# Substitutions in a minibinder against an Rgg C-terminal domain-containing protein

The target was the HTH-type transcriptional regulator Rgg C-terminal domain-containing protein from Lactobacillaceae.

Target sequence: MLKNGSETIDVNWNHQADFLYIILSTALIMAFQGKIPELAQLIKQAGNSIHNEQYLYEKTELHFIKGLLDYLKGDRIVAKQSIKESIDVFQVLNSPKLVDLYNRRWQEFLNRQKIDNKKFR

Starting binder sequence: MKTAAERLRERIEKRLKDFSEEEIEDIFFMFSENFALRPADDEMVERSLGFIQDATEKMDPALAAARRARQ

Predicted structure:
Amino acid sequence: MLKNGSETIDVNWNHQADFLYIILSTALIMAFQGKIPELAQLIKQAGNSIHNEQYLYEKTELHFIKGLLDYLKGDRIVAKQSIKESIDVFQVLNSPKLVDLYNRRWQEFLNRQKIDNKKFR
Amino acid sequence: MKTAAERLRERIEKRLKDFSEEEIEDIFFMFSENFALRPADDEMVERSLGFIQDATEKMDPALAAARRARQ
């Protein structure tokens, strides 16, 4: 292996939750940037990493992010349903900070899409 | 005197030099919201920025080439 290329990659995933946190955060960024292929790949990778009930919060966050992808692909009714479902799960989990956060993320995402549409039209 | 938000933005800009202003703004905004709920230490911030760069370069060869030319 080449030594000069590996020094900047000190990525030691000692904990699955840290990995999921980073990949889901990156997926949200790709969604806001409208990078559909990157987003779809990250959703698939995150989904392959979540395979038991101890990651219920991460699973719900992933469902929200899948909704953003559906919106970007033009499936807006399906997307809005997924967003509502995700926020409803956070409500059932008694996580009001997450409810507030994801409501804000949804509104900010929608605002970004209005700006991008005007930019291209 | 720089605020914590200004320091974070500068760190992102320095680490991701080849990213556009719009990309930097999105990353800064997302990190600001995440860290308000789940504070991250310097190591977690650096891991996150590295992952974002690697993921983006995997799908954008022009960005990867620009980074290599800068080194």

All structures and effects described here were predicted computationally and assessed at the binding interface, not measured.

1. Glu33→Lys, in the binder's second helix, was predicted to be deleterious. Neither the starting binder nor this charge-reversed mutant could be placed reliably on the target, so no contacts could explain the difference. The starting design remained the parent sequence.

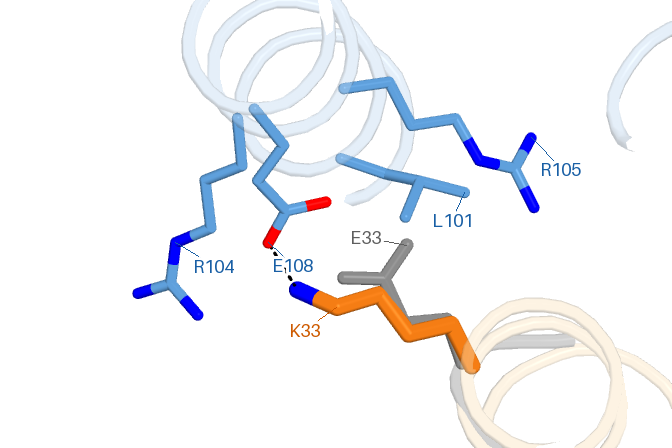
Binder Glu33→Lys near target Leu101, Arg104, Arg105 and Glu108, with the old side chain in gray, the new one in orange and target residues in blue. Here and below, any dashes link polar atoms that lie close in one sampled model; some don't hold up in repeat predictions, and the text doesn't count them.

2. Met59→Phe, in the binder's third helix, had a strongly positive predicted effect. The binder now adopted a well-defined position, with Phe59 resting against target Pro37 and Glu38. A rigid aromatic ring probably suited the proline surface better than flexible methionine did. This mutant became the parent sequence.

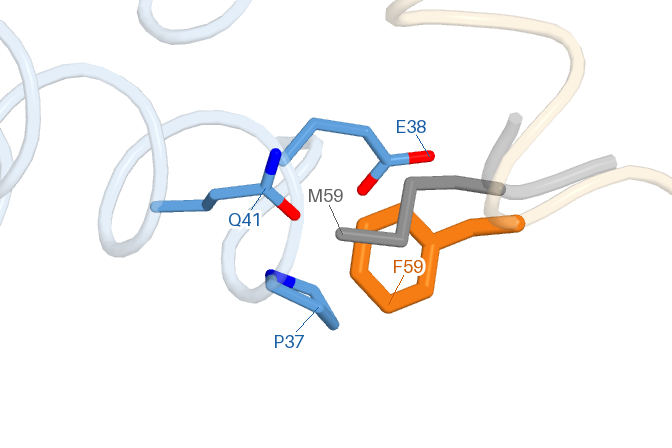
Binder Met59→Phe beside target Pro37, Glu38 and Gln41.

3. Asp26→Glu, in the second helix, was predicted to be strongly deleterious. Both acids formed a salt bridge with target Arg112, but only aspartate also lay against target Gln33. The longer side chain apparently gave up a close local fit, and small gains in contact elsewhere did not compensate.

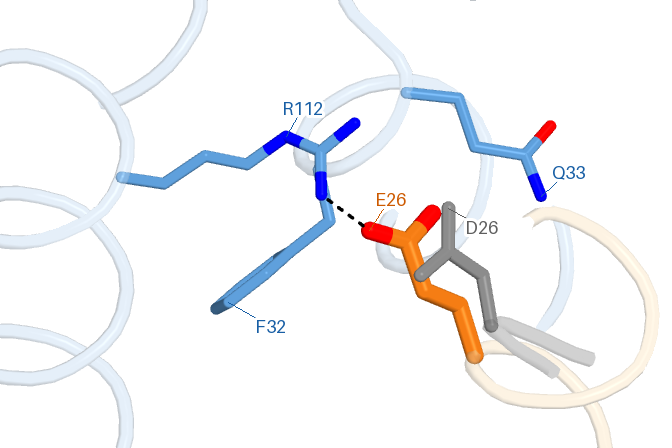
Binder Asp26→Glu with target Phe32, Gln33 and Arg112.

4. For Asn34→Arg, also in the second helix, the predicted effect was strongly negative. Asparagine had touched target Tyr21 and hydrogen-bonded to target Arg105. Arginine added hydrogen bonds to target Tyr21 and Ser25 and a salt bridge with target Glu61, but replaced the bond to Arg105 with a close approach of like charges. That repulsion, perhaps together with the extra bulk, seemed to outweigh the gains.

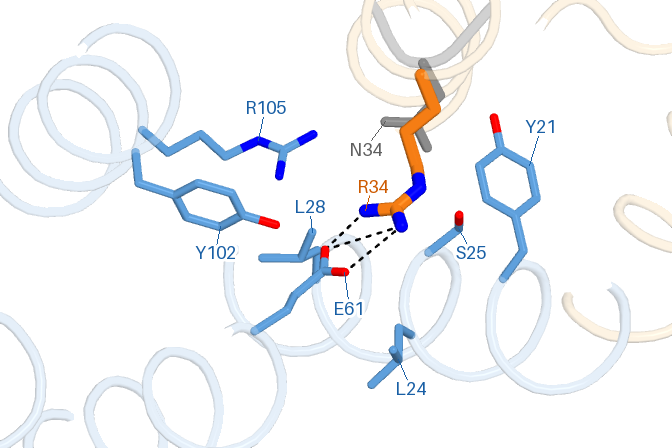
Binder Asn34→Arg among target residues including Tyr21, Ser25, Glu61 and Arg105.

5. Arg47→Gly, in the third helix, was predicted to be highly deleterious. Arginine had paired with target Asp18 and leaned on target Ile22, whereas the mutant had no dependable placement on the target. Glycine removed the side chain that made these contacts and may also have loosened the helix.

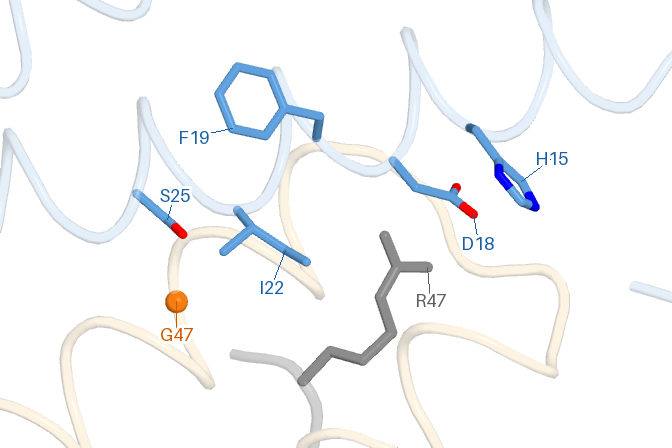
Binder Arg47→Gly laid onto the parent sequence's pose, near target Asp18, Phe19 and Ile22.

6. Arg47→Val, at the same position, had a negative predicted effect. Valine preserved the contact with target Ile22 but could not form the salt bridge with target Asp18. Its milder penalty relative to glycine suggested that both the aliphatic stem and the charged tip of arginine contributed, and binder Arg47 was retained.

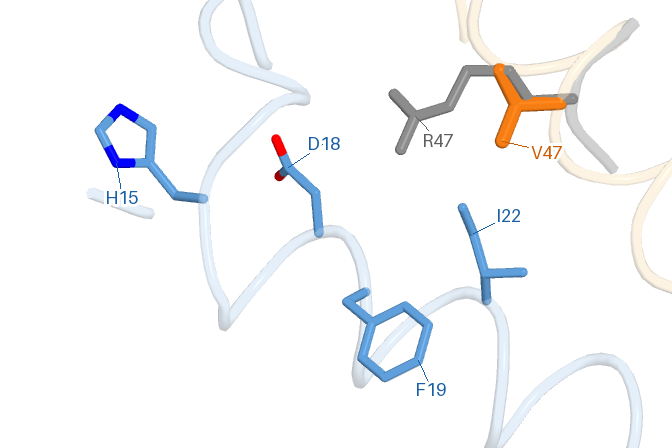
Binder Arg47→Val with target His15, Asp18, Phe19 and Ile22.

7. Met30→Ile, in the second helix, was predicted to be beneficial. Both residues sat against target Leu28, Ile29 and Phe32, so the immediate partners did not explain the gain, although the stiffer, branched isoleucine may have fitted this hydrophobic patch more snugly. Nearby, binder Phe31 reached target Ile29 and binder Leu37 reached target Lys97, while binder Asn34 left target Tyr21. The substitution was carried forward.

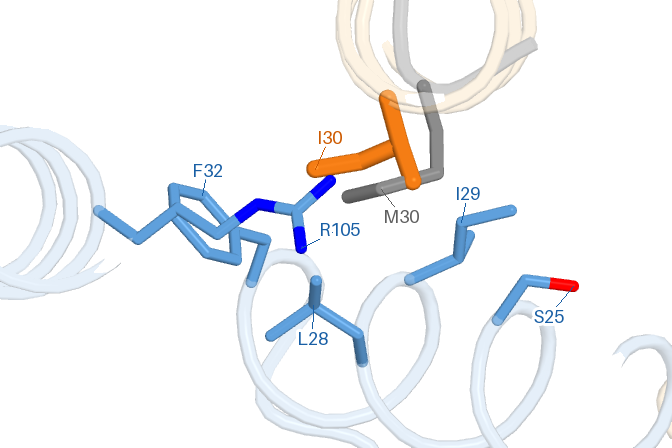
Binder Met30→Ile with target residues including Leu28, Ile29 and Phe32.

8. The predicted effect of Asp26→Thr was positive. Threonine gave up the salt bridge with target Arg112, but kept the contact with target Gln33 and added target Phe32. Binder Glu25 took over the pairing with Arg112, binder Glu33 bridged to target Arg104, and binder Glu23 met target Lys35, although the contact with target Lys97 was lost. Together with the glutamate mutant, this suggested that compact packing mattered more than charge at binder position 26. Thr26 entered the parent sequence.

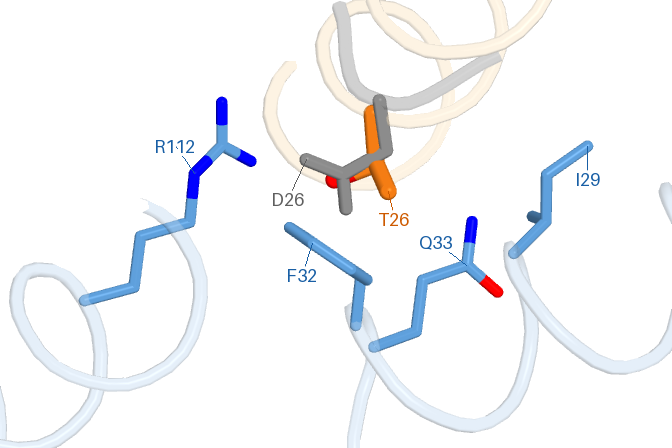
Binder Asp26→Thr beside target Ile29, Phe32, Gln33 and Arg112.

9. Glu22→Leu, in the second helix, was predicted to be neutral. Glutamate had only grazed target Lys119, and leucine found no lasting partner, as might be expected at the rim of an interface. The parent sequence was unchanged.

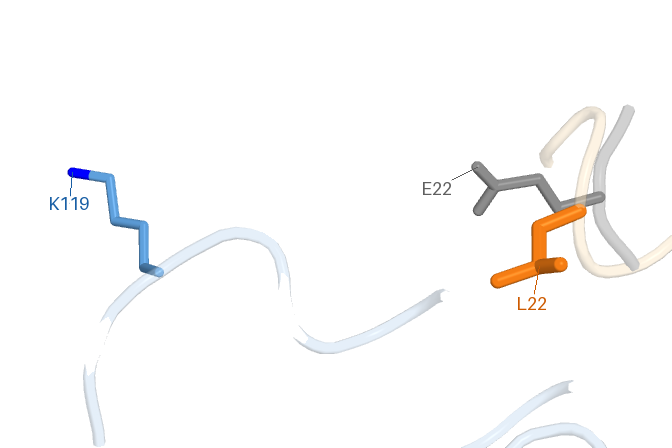
Binder Glu22→Leu and target Lys119.

10. Glu25→Arg, a turn further along the helix, had essentially no predicted effect and was not adopted. The salt bridge with target Arg112 disappeared, and the new arginine made no persistent contact with the target. The ion pair therefore seemed dispensable, possibly because surrounding water weakened it.

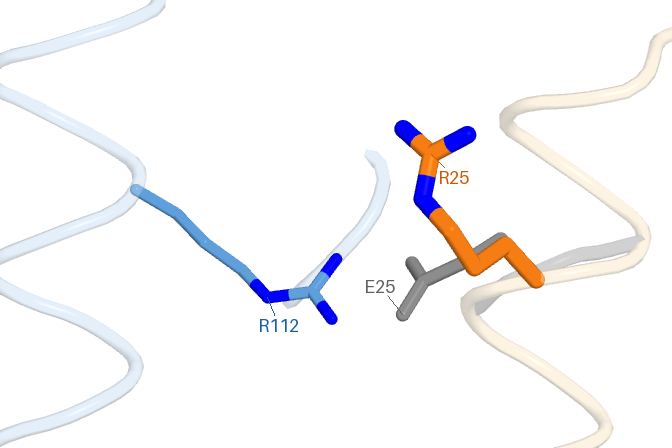
Binder Glu25→Arg and target Arg112.

11. For Ile27→Ser, in the second helix, the predicted effect was strongly negative. Serine still touched target Ile29, as isoleucine had, and binder Thr26 and Asn34 even gained contacts. The pattern of contacts thus did not account for the penalty, but a small polar side chain probably covered the hydrophobic target residue much less effectively.

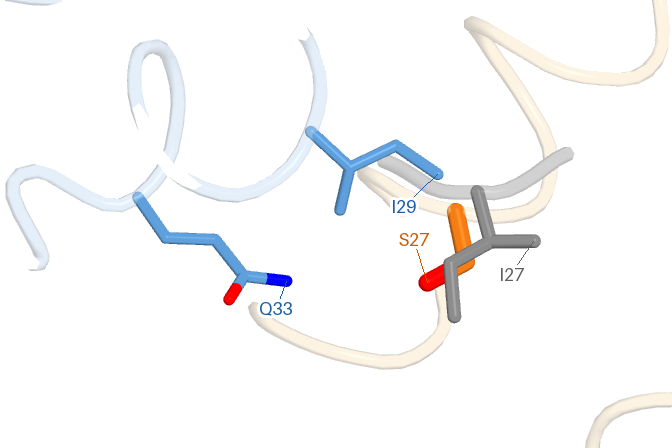
Binder Ile27→Ser with target Ile29 and Gln33.

12. Phe59→Arg, in the third helix, was predicted to be deleterious. Arginine stayed against target Pro37 and Glu38 but lost target Gln41, which phenylalanine touched in the current parent sequence. Neighbouring binder Lys58 also lost its hydrogen bond and packing with Gln41. A flexible, charged chain appeared to seat this end of the helix less well than a ring.

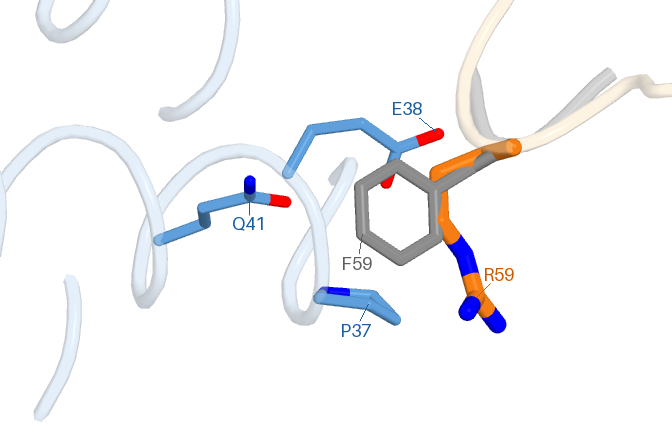
Binder Phe59→Arg beside target Pro37, Glu38 and Gln41.

13. Phe51→Tyr, also in the third helix, was predicted to be neutral. Either ring nestled among target Ile22, Ile23, Thr26 and Leu42, and tyrosine added a hydrogen bond to target Gln45. That bond may only have repaid the cost of removing water from the hydroxyl group. Phenylalanine was kept.

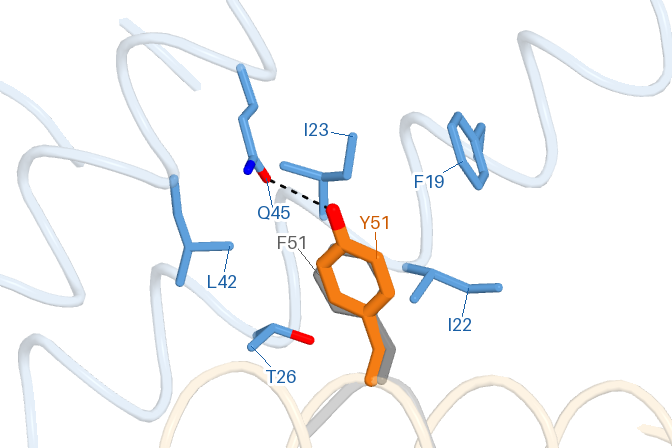
Binder Phe51→Tyr among target Phe19, Ile22, Ile23, Thr26, Leu42 and Gln45.

14. Ile30→Lys had a strongly negative predicted effect. Lysine reached target Leu28, Ile29 and Phe32, as isoleucine had, and added a salt bridge with target Glu108. However, binder Glu33 now lay near that same acidic residue, and binder Glu23, Glu25 and Thr26 lost contacts with target Lys35, Arg112 and Phe32, respectively. Placing a charge over the hydrophobic patch probably cost more than the bridge returned.

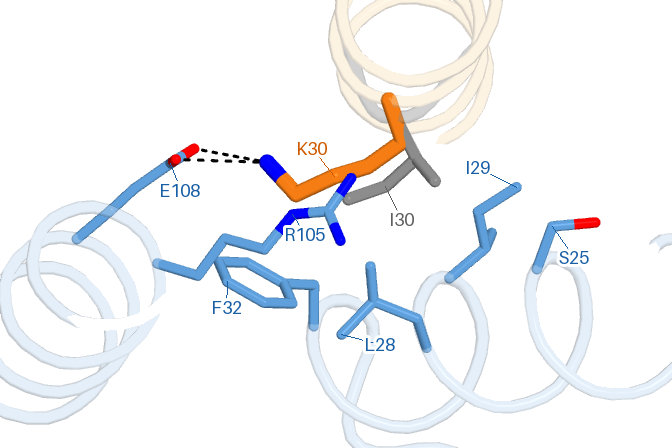
Binder Ile30→Lys with target residues including Leu28, Ile29, Phe32 and Glu108.

15. Lys58→Asn, in the third helix, was predicted to be deleterious. Both residues hydrogen-bonded to target Gln41, but only lysine also packed against it. This implied that the long aliphatic portion of lysine contributed alongside its polar end.

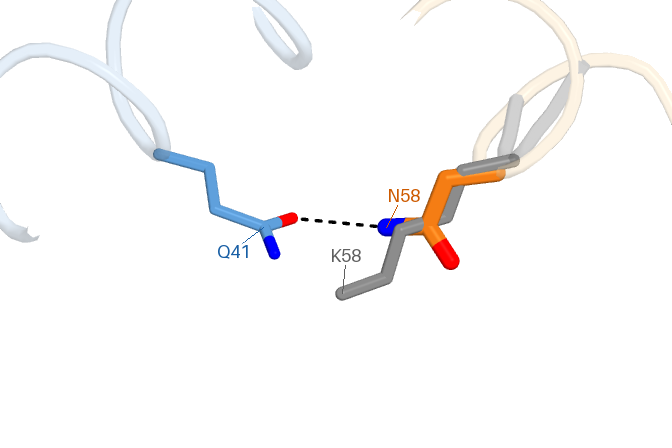
Binder Lys58→Asn and target Gln41.

16. Phe59→Tyr was predicted to be neutral and was not adopted. Tyrosine kept the contacts with target Pro37 and Glu38 while losing target Gln41. Since arginine had lost the same contact and fared worse, the aromatic ring, and perhaps the preserved interactions of binder Lys58, seemed more important than reaching Gln41 from position 59.

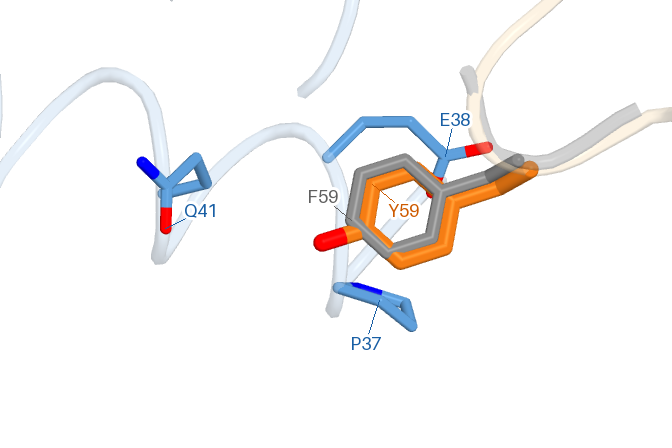
Binder Phe59→Tyr beside target Pro37, Glu38 and Gln41.

The best design overall carried Asp26→Thr + Met30→Ile + Met59→Phe. Relative to the starting binder, their combined predicted effect was strongly positive, and the interface was modelled with confidence.

Final binder sequence: MKTAAERLRERIEKRLKDFSEEEIETIFFIFSENFALRPADDEMVERSLGFIQDATEKFDPALAAARRARQ

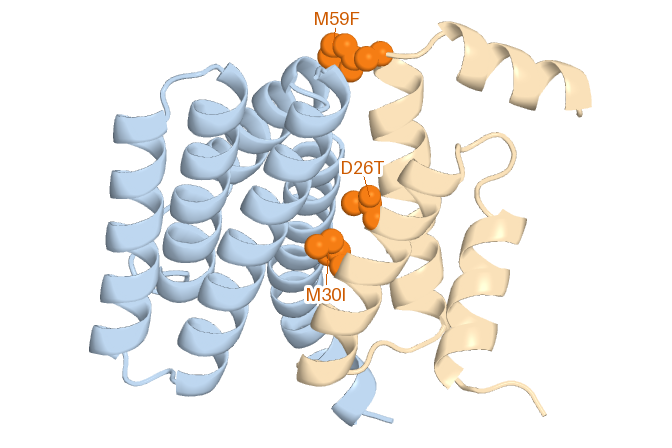
The whole final complex, with the target in pale blue, the binder in pale orange and the side chains that differ from the start as orange spheres.

Overall, the predictions favored a binder that covered the target's helical surface with nonpolar side chains from its second and third helices. On the second helix, they favored isoleucine at position 30 against target Leu28, Ile29 and Phe32, a hydrophobic residue at 27 against target Ile29, and compact threonine at 26 against target Phe32 and Gln33. On the third, they favored an aromatic ring at 59 against target Pro37 and Glu38, and accepted either phenylalanine or tyrosine at 51. Among polar residues, they supported keeping binder Arg47 opposite target Asp18, binder Asn34 opposite target Arg105, and binder Lys58 along target Gln41, whereas binder positions 22 and 25 tolerated the changes tried.

The predictions disfavored positive charge at binder positions 30, 34 and 59 and, on less certain structural grounds, at 33, where the final design's glutamate paired with target Arg104 and Arg105. They also disfavored glutamate at 26 and the smaller side chains tried at 27, 47 and 58. An added hydrogen bond or salt bridge did not by itself improve predicted binding, particularly when it brought like charges together or put a charge on a hydrophobic surface.